# Reading a nanobody interface on a bacterial UspA domain

The surface this nanobody covers is a glycine- and proline-containing loop, the acidic helix that follows it, and a neighbouring patch where a strand ends. It belongs to a bacterial UspA domain-containing protein.

Target: MNIVVAYRKSHLHTKLLEEAIKQARTSEGTIHLITSLPGGPRQSVEELDESQNALDEAVQIVEKENIPCEAHLLVRGQSSGEDIVQFAQEHDAGLIIIGVEKKSKVGKFIMGSTAQHVVLQADCPVFTVK

Starting nanobody: QVQLVESGGGPVEAGGSLRLSCAASGRTFNIRAMAWFRQAPGKEREFLSVLSKSGYIHSIADSVKGRFTMSRDPAKITVYLQMNGLKPEDTAVYYCAADSRDDPDETVSLYDMTDWGQGTQVTVSS

The predicted pose of the binder on its target:
């Protein structure tokens, strides 16, 4: 089974990877870590480098657990939500794992536009991490 | 200032291969990135690939992914573009670009490189 993880280095990155590893063990799956950047005229090379470095570090963490893992830096000129859904379709993903931010000020979950798009448009189960 | 000289272009049959080279000279220690672009007739300039000073190579254009590979000569300030499986739609002028800004606080923008080569023509016949 292909497991797609919408990955960025954040306060959730450890939980994202732990859940991905757990799901991959259960399904004997392959983890696809993806970071989607819009590209375009103002895309900085430094942001590309930082994103690739974060993906490389995450791959090392997953591979230490003996789980097959691939990293993908996607810069395809579309929103991150569209990019994630399209990638999952292209790879026949059985699961998408995505982080959602908890708005601590009022204790309410605020789901960003990327997570909303993925939850609503994905063709497979979406597992949210908080 | 940095001078960039492209070579390796020319006519090629569809399905063929070419290897482009870009040699940098001048104040090359200022180079923070080197990149390949192309511009087909009547089209906007298209970003293909960039080598950052951190050593990462990023190839963004889906149209050439898996067919074009950027590389560098570790002994020289030279980058290459290996082009395989060429199609008539790959016909374009191919440009080498570099960012050599003196200001270390300014980021490198993909579409705002400071130094550009004259370009080398690639023509793919059917």
């Amino acid at each position: 089974m292909n497991i797609v993880v919408a990955y960025r280095k954040s306060h959730l990155h450890t939980k994202l990877l732990e859940e991905a590893i757990k799901q991959a063990r259960t399904s004997e799956g392959t983890i696809h870590l993806i970071t989607s950047l819009p590209g375009g005229p103002r895309q900085s090379v430094e942001e590309l480098d930082e994103s690739q470095n974060a993906l490389d570090e995450a791959v090392q963490i997953v591979e230490k657990e003996n789980i097959p893992c691939e990293a993908h830096l996607l810069v395809r000129g579309q929103s991150s939500g569209e990019d994630i859904v399209q990638f999952a379709q292209e790879h026949d993903a059985g699961l998408i794992i995505i982080g959602v931010e908890k708005k601590s000020k009022v204790g309410k979950f605020i789901m960003g536009s990327t997570a909303q798009h993925v939850v609503l448009q994905a063709d497979c189960p979406v597992f949210t991490v908080k | 200032q940095v001078q960039l000289v492209e070579s390796g272009g020319g006519p090629v049959e569809a399905g063929g291969s070419l290897r482009l080279s870009c040699a940098a000279s001048g104040r090359t220690f200022n180079i923070r990135a080197m990149a390949w672009f192309r511009q087909a007739p009547g089209k906007e300039r298209e970003f293909l690939s960039v080598l950052s000073k951190s050593g990462y190579i990023h190839s963004i254009a889906d149209s050439v992914k898996g067919r074009f590979t950027m590389s560098r000569d570790p002994a020289k300030i030279t980058v290459y573009l290996q082009m395989n499986g060429l199609k008539p739609e790959d016909t374009a002028v191919y440009y080498c670009a570099a960012d050599s800004r003196d200001d270390p606080d300014e980021t490198v923008s993909l579409y705002d490189m400071t130094d550009w080569g004259q370009g080398t023509q690639v023509t793919v016949s059917s």

Residues are numbered sequentially along each chain, without an antibody scheme. All structures and outcomes here are computed, and no experiment supports them.

Initially, the binder's CDR2 faces target helix residues L48, D49, Q52, N53 and D56. CDR3 follows the target from G40 to E46, while framework residues I60 and D62 touch target V75 and R76. Each mutant is compared with the parent, the best design up to that point.

## T107N + L110Q + Y111I

What happens when CDR3 takes two amides and an isoleucine?

Prediction: A large loss, with no reliable placement on the target. In the parent, T107 touches target E46, L110 lies against Q43, V45 and L48, and Y111 covers G40 and P41. Glutamine may be too polar for leucine's partly hydrophobic site.

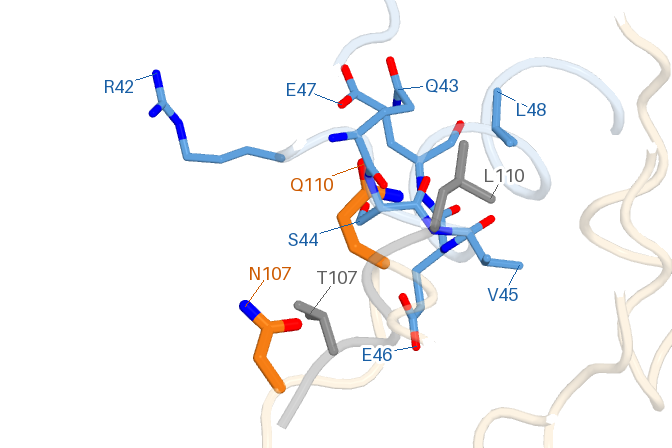
L110Q and T107N, overlaid on the parent's pose near target Q43, V45 and E46, with old side chains gray, new ones orange and target residues blue. Dashes in these pictures mark polar contacts in a single prediction; a bond that most other predictions lack is treated as absent in the text.

## Y56R + Y111G

Can the binder trade two tyrosines for arginine and glycine?

Prediction: A gain, making this the parent. In CDR2, R56 keeps tyrosine's hydrogen bond to target N53 and turns the one to target D56 into a salt bridge, suiting the acidic helix. In CDR3, G111 gives up ring packing but forms a backbone hydrogen bond with target P41. Either change could be responsible.

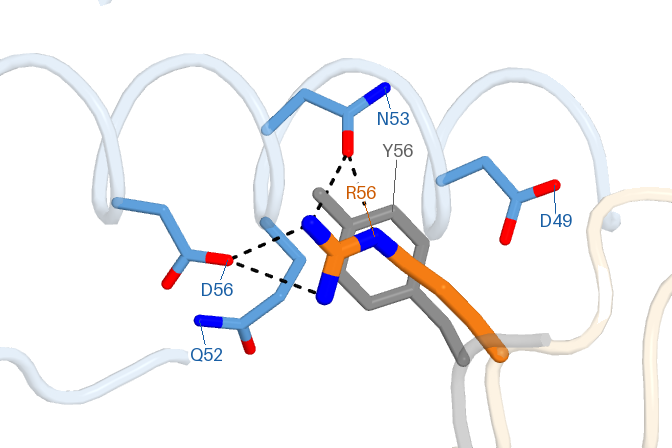
Y56R beside target D49, Q52, N53 and D56.

## S52T + T107I + G111I

How do three beta-branched replacements fare?

Prediction: They destabilize the complex greatly, leaving its pose uncertain. The parent's S52 hydrogen-bonds to target D49, T107 touches E46, and G111 bonds to P41. Extra bulk could disturb any of these close approaches.

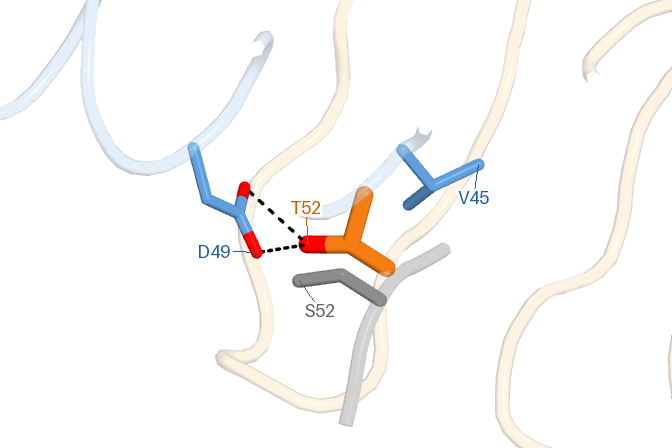
S52T near target V45 and D49.

## E106K + V108F + L110P

What follows a charge reversal, a ring and a proline in CDR3?

Prediction: A large loss, without a dependable pose. Binder E106 only grazes the target, but V108 and L110 pair their backbones with target V45 and Q43. Proline lacks an amide hydrogen and could break this pairing, while phenylalanine may crowd valine's site.

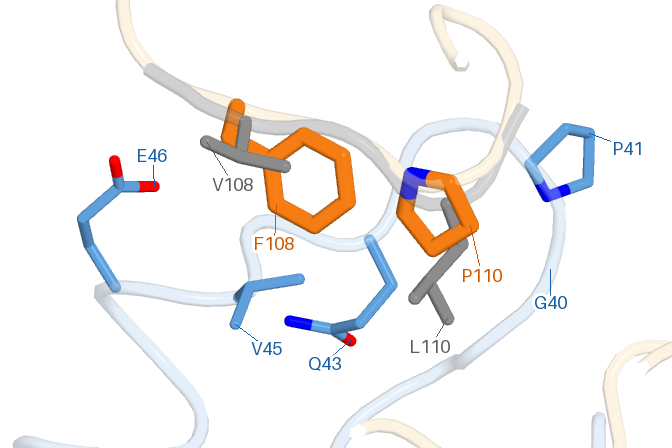
V108F and L110P near target Q43, V45 and E46.

## S54A + S109G + G111S

Do exchanges among the smallest residues matter?

Prediction: Here they bring a large loss. A54 lacks the hydroxyl that bonded to target D49, and G109 loses serine's packing on R42. S111 touches target P41 without glycine's backbone bond. Even small side chains can cost specific interactions.

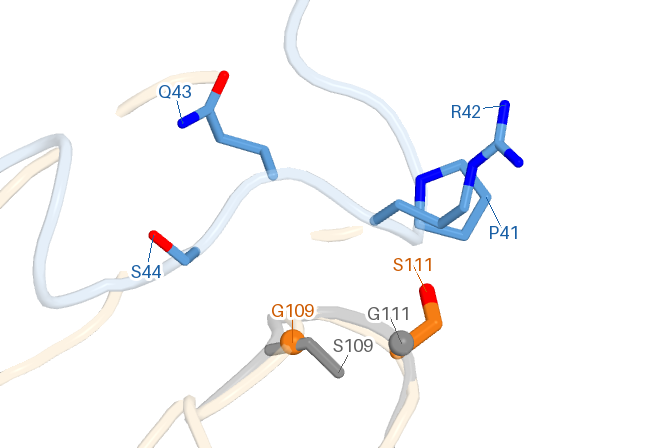
S109G and G111S beside target P41, R42, Q43 and S44.

## S52R + L110D + G111S

What about a new charge in each loop, plus serine at 111?

Prediction: The complex is strongly destabilized, and no clear pose emerges. Arginine could attract target D49 but may not fit where S52 bonds to it. Aspartate replaces the leucine against target Q43, near hydrophobic V45, and G111's bond to P41 is also at risk.

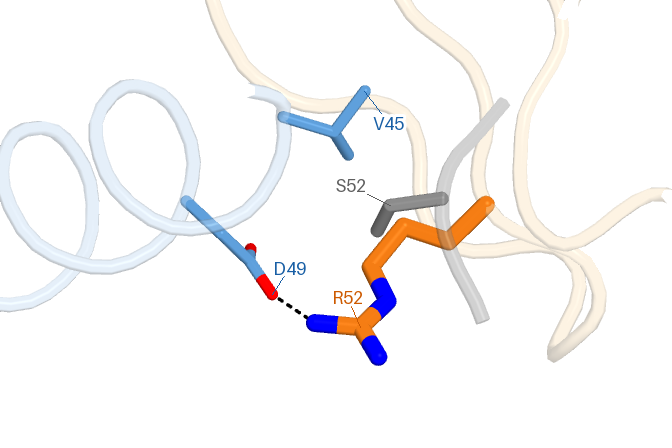
S52R near target V45 and D49.

## L110V + G111S

Does CDR3 tolerate valine followed by serine?

Prediction: A loss. V110 retains leucine's contacts with target Q43. S111 replaces the backbone-to-backbone bond with target P41 by a side-chain bond and packing, and S109 also bonds there. These contacts do not readily explain the decline.

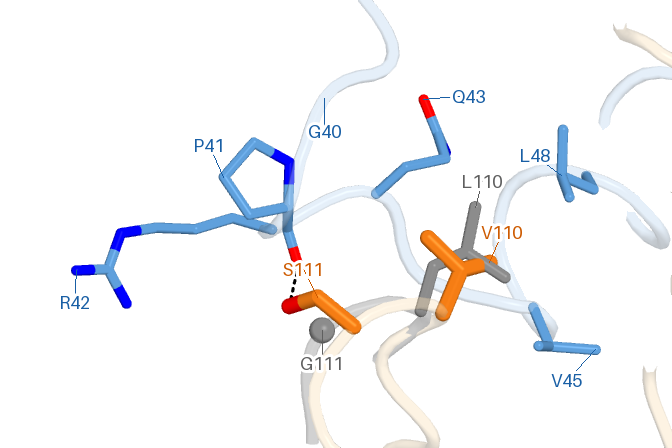
L110V and G111S near target P41, Q43 and V45.

## H58Y + T107P + S109Y

What do two tyrosines and a proline do?

Prediction: They stabilize the complex and are carried forward. In CDR2, Y58 keeps histidine's bond to target D49, adds one to the L48 backbone and reaches L73. Y109 extends packing from target R42 to S44, while P107 only brushes the target. Framework A61 also gains a backbone bond with target V75. The broader aromatic coverage plausibly helps.

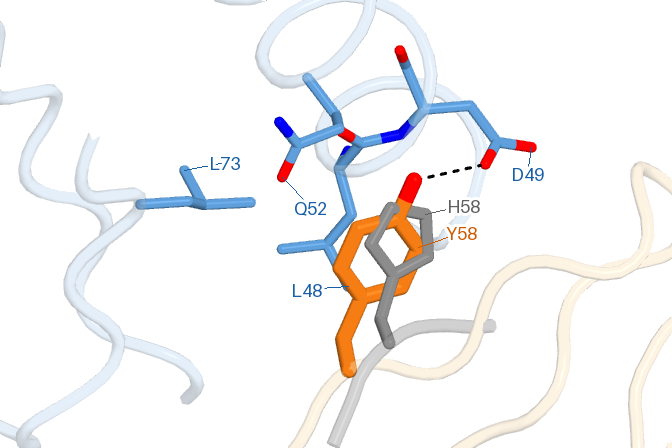
H58Y among target L48, D49, Q52 and L73.

## L110F + T114S

How does CDR3 respond to phenylalanine at 110 and serine at 114?

Prediction: Essentially no change, so the parent stays. F110 adds target P41, V45 and L48 to leucine's packing on G39 and Q43. However, binder Y58 loses its bond to the L48 backbone, perhaps offsetting this. Neither residue at 114 holds a steady contact.

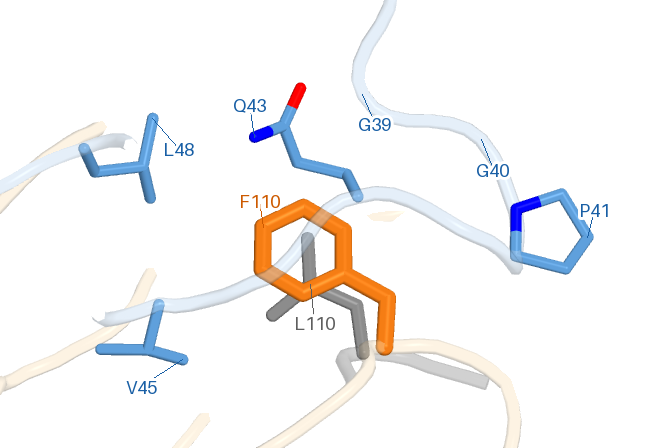
L110F beside target G39, P41, Q43, V45 and L48.

## S54R + Y109W + G111Y

Is there room for larger side chains in both loops?

Prediction: The combination destabilizes the complex. R54 touches target D49 without serine's hydrogen bond, so opposite charges alone do not ensure a salt bridge. W109 covers the same residues as tyrosine. Y111 packs on target G40 and P41 but forfeits glycine's backbone bond.

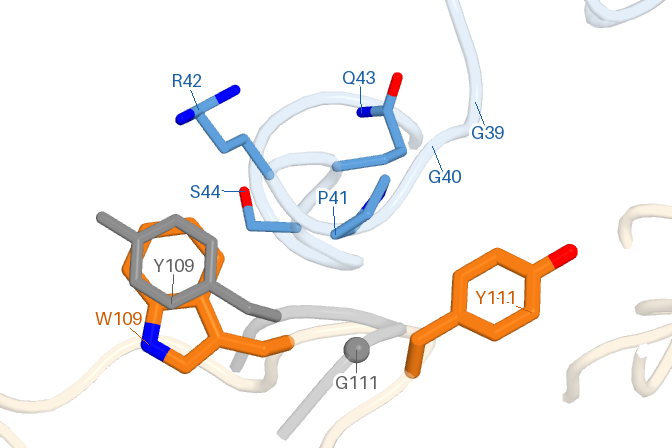
Y109W and G111Y along target G39 to S44.

## R56H + Y58R + V108T

Can CDR2's arginine move to 58, with histidine at 56 and threonine at 108?

Prediction: A large loss. R58 forms a salt bridge with target D49 but abandons tyrosine's packing on L48 and L73. H56 holds none of arginine's contacts, including the bridge to target D56. T108 keeps valine's backbone bonds but stops packing on E46. The new bridge apparently cannot compensate.

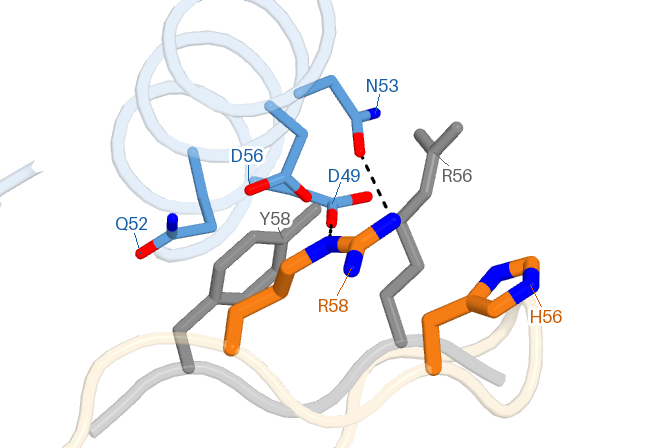
Y58R and R56H near target D49, Q52, N53 and D56, with the old binder overlaid on the new pose.

## S54G + P107S + Y109D

What comes of two smaller residues and an aspartate?

Prediction: A loss. G54 cannot make serine's bond to target D49, and D109 only skims R42 and S44, where tyrosine packed. S107 remains as peripheral as proline. A new salt bridge from binder R32 to target E46 does not rescue the mutant.

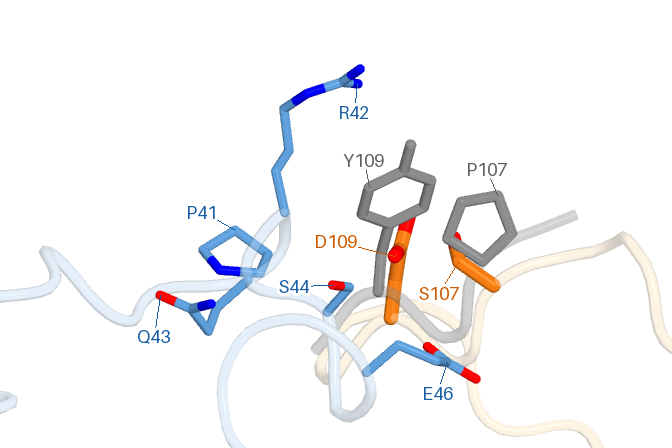
Y109D and P107S near target R42, S44 and E46.

## E106R + L110F + M113W

How does F110 fare alongside arginine and tryptophan in CDR3?

Prediction: A gain, and this mutant becomes the parent. F110 goes beyond leucine's target G39 and Q43 to cover G40, P41, V45, L48 and V75. Binder Y58 keeps its L48 backbone bond, although A61 loses its bond with V75. Position 106 still has no steady contact, and W113 merely grazes target V45. Since L110F with T114S was neutral, the new partners may contribute indirectly.

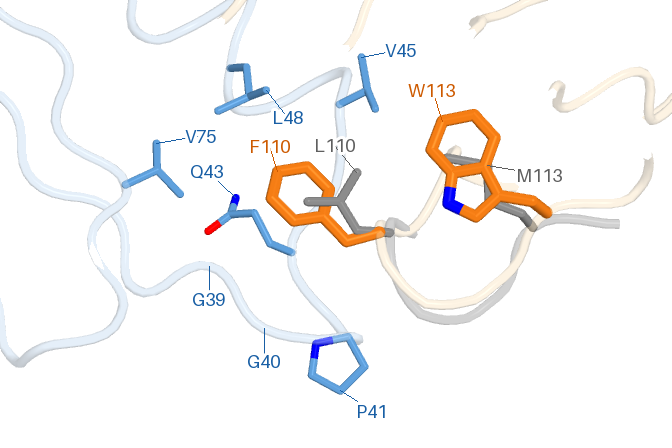
L110F and M113W near target G39, P41, V45, L48 and V75.

## P107T + F110L

What if two CDR3 positions return to their starting residues?

Prediction: The complex is destabilized. L110 keeps the backbone bond with target Q43 but packs only there. Threonine and proline at 107 both make marginal contact, so losing the ring is the likelier cause.

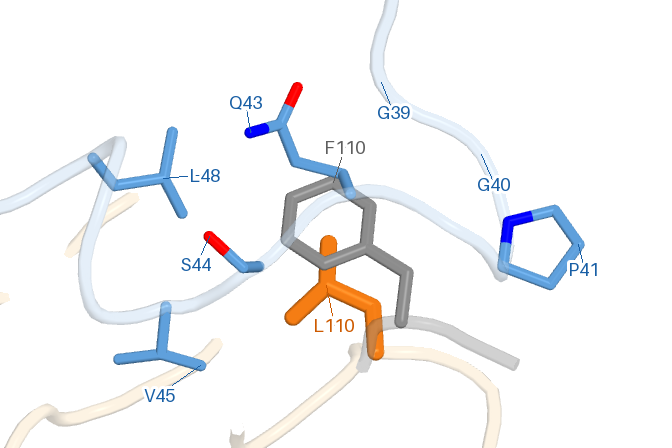
F110L beside target G39, P41, Q43, V45 and L48.

## Y58W + G111L

Does the interface accept tryptophan in CDR2 and leucine in CDR3?

Prediction: A large loss. W58 still packs on target L48, D49 and L73 but loses tyrosine's hydrogen bonds. L111 touches target P41 without glycine's backbone bond, and neighbouring F110 loses G40 and P41. Added hydrophobic bulk seems a poor replacement for these interactions.

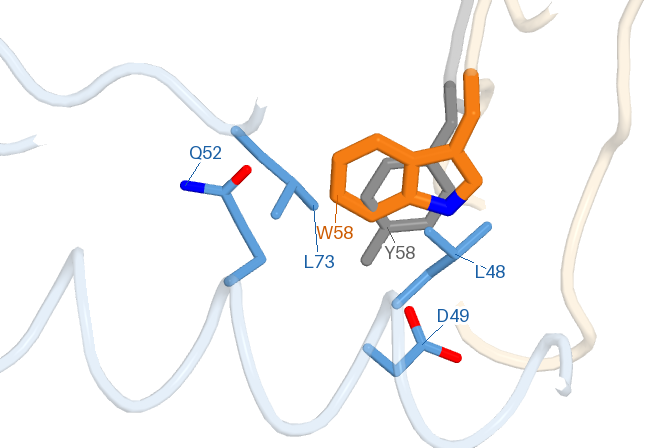
Y58W among target L48, D49, Q52 and L73.

## Y58N + Y109E + F110V

What happens when three aromatic rings are replaced together?

Prediction: Strong destabilization, with no trustworthy pose. In the parent, Y58 covers the target helix, Y109 lies on R42 and S44, and F110 spans loop and helix. The smaller replacements probably cannot supply that surface.

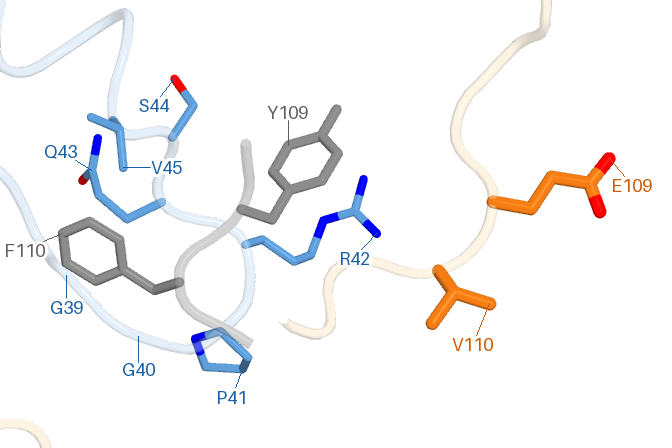
F110V and Y109E, overlaid on the parent's pose along target G39 to V45.

## R56Y + Y58L + F110I

Can tyrosine at 56 work with aliphatic residues at 58 and 110?

Prediction: This set gives a large loss. Y56 hydrogen-bonds to target N53 and D56 but offers no salt bridge. L58 loses tyrosine's hydrogen bonds and its reach to target L73, while I110 packs only on Q43. Hydrophobicity alone appears insufficient at 58 and 110.

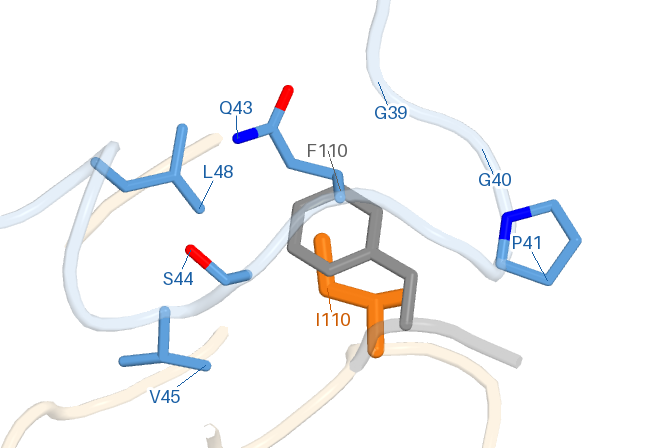
F110I near target G39, P41, Q43, V45 and L48.

## V50A + R56N + R106K

What do two shorter CDR2 residues and a CDR3 lysine do?

Prediction: They destabilize the complex markedly. A50 loses valine's packing on target V45. N56 bonds to target D49 instead of reaching N53 and D56. Position 106 has no steady contact either way, which points toward the CDR2 changes.

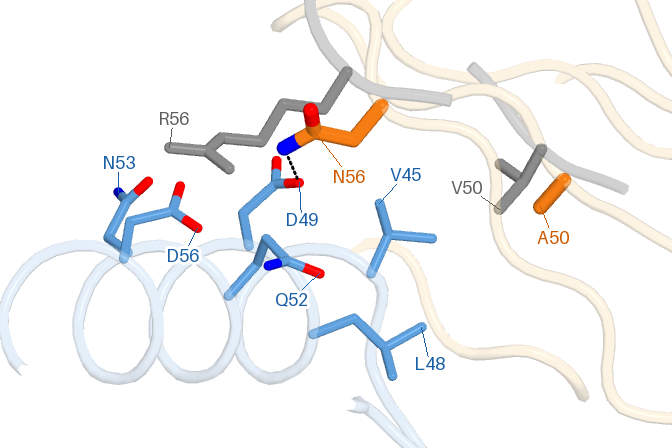
R56N and V50A near target V45, D49, N53 and D56.

## The resulting design

The best design carries Y56R + H58Y + E106R + T107P + S109Y + L110F + Y111G + M113W. It shows a large predicted gain over the start, with a confidently modelled interface.

Final nanobody: QVQLVESGGGPVEAGGSLRLSCAASGRTFNIRAMAWFRQAPGKEREFLSVLSKSGRIYSIADSVKGRFTMSRDPAKITVYLQMNGLKPEDTAVYYCAADSRDDPDRPVYFGDWTDWGQGTQVTVSS

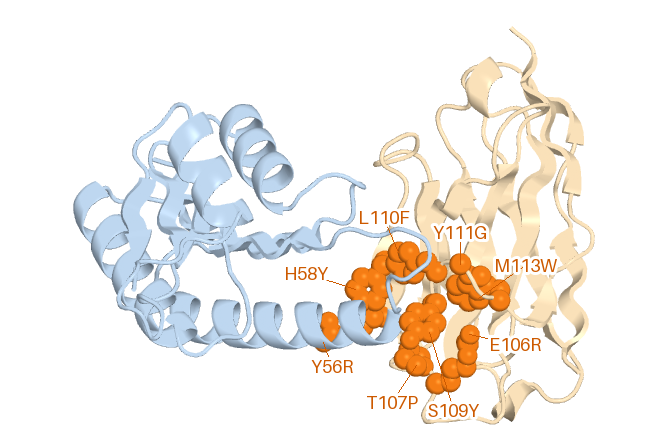
The final complex, with the target pale blue, the binder pale orange and side chains that differ from the start as orange spheres.

## What this target wants

Because substitutions always came in groups, these preferences are inferences. Against the target helix, the predictions favor small hydroxyls at binder positions 52 and 54 for D49, and arginine at 56 to reach target D56. Tyrosine at 58 combines packing with hydrogen bonding, and valine at 50 touches target V45.

Along the target loop, they favor backbone pairing through binder V108, F110 and G111, with tyrosine at 109 against target R42 and S44. Phenylalanine at 110 covers the nonpolar surface between loop and helix. Binder positions 106, 107 and 113 make little direct contact, so their roles remain unclear.

The predictions disfavor replacing the CDR2 serines, losing the charge at 56 or the tyrosine at 58, putting small, polar or proline residues at 110, and adding a side chain at 111.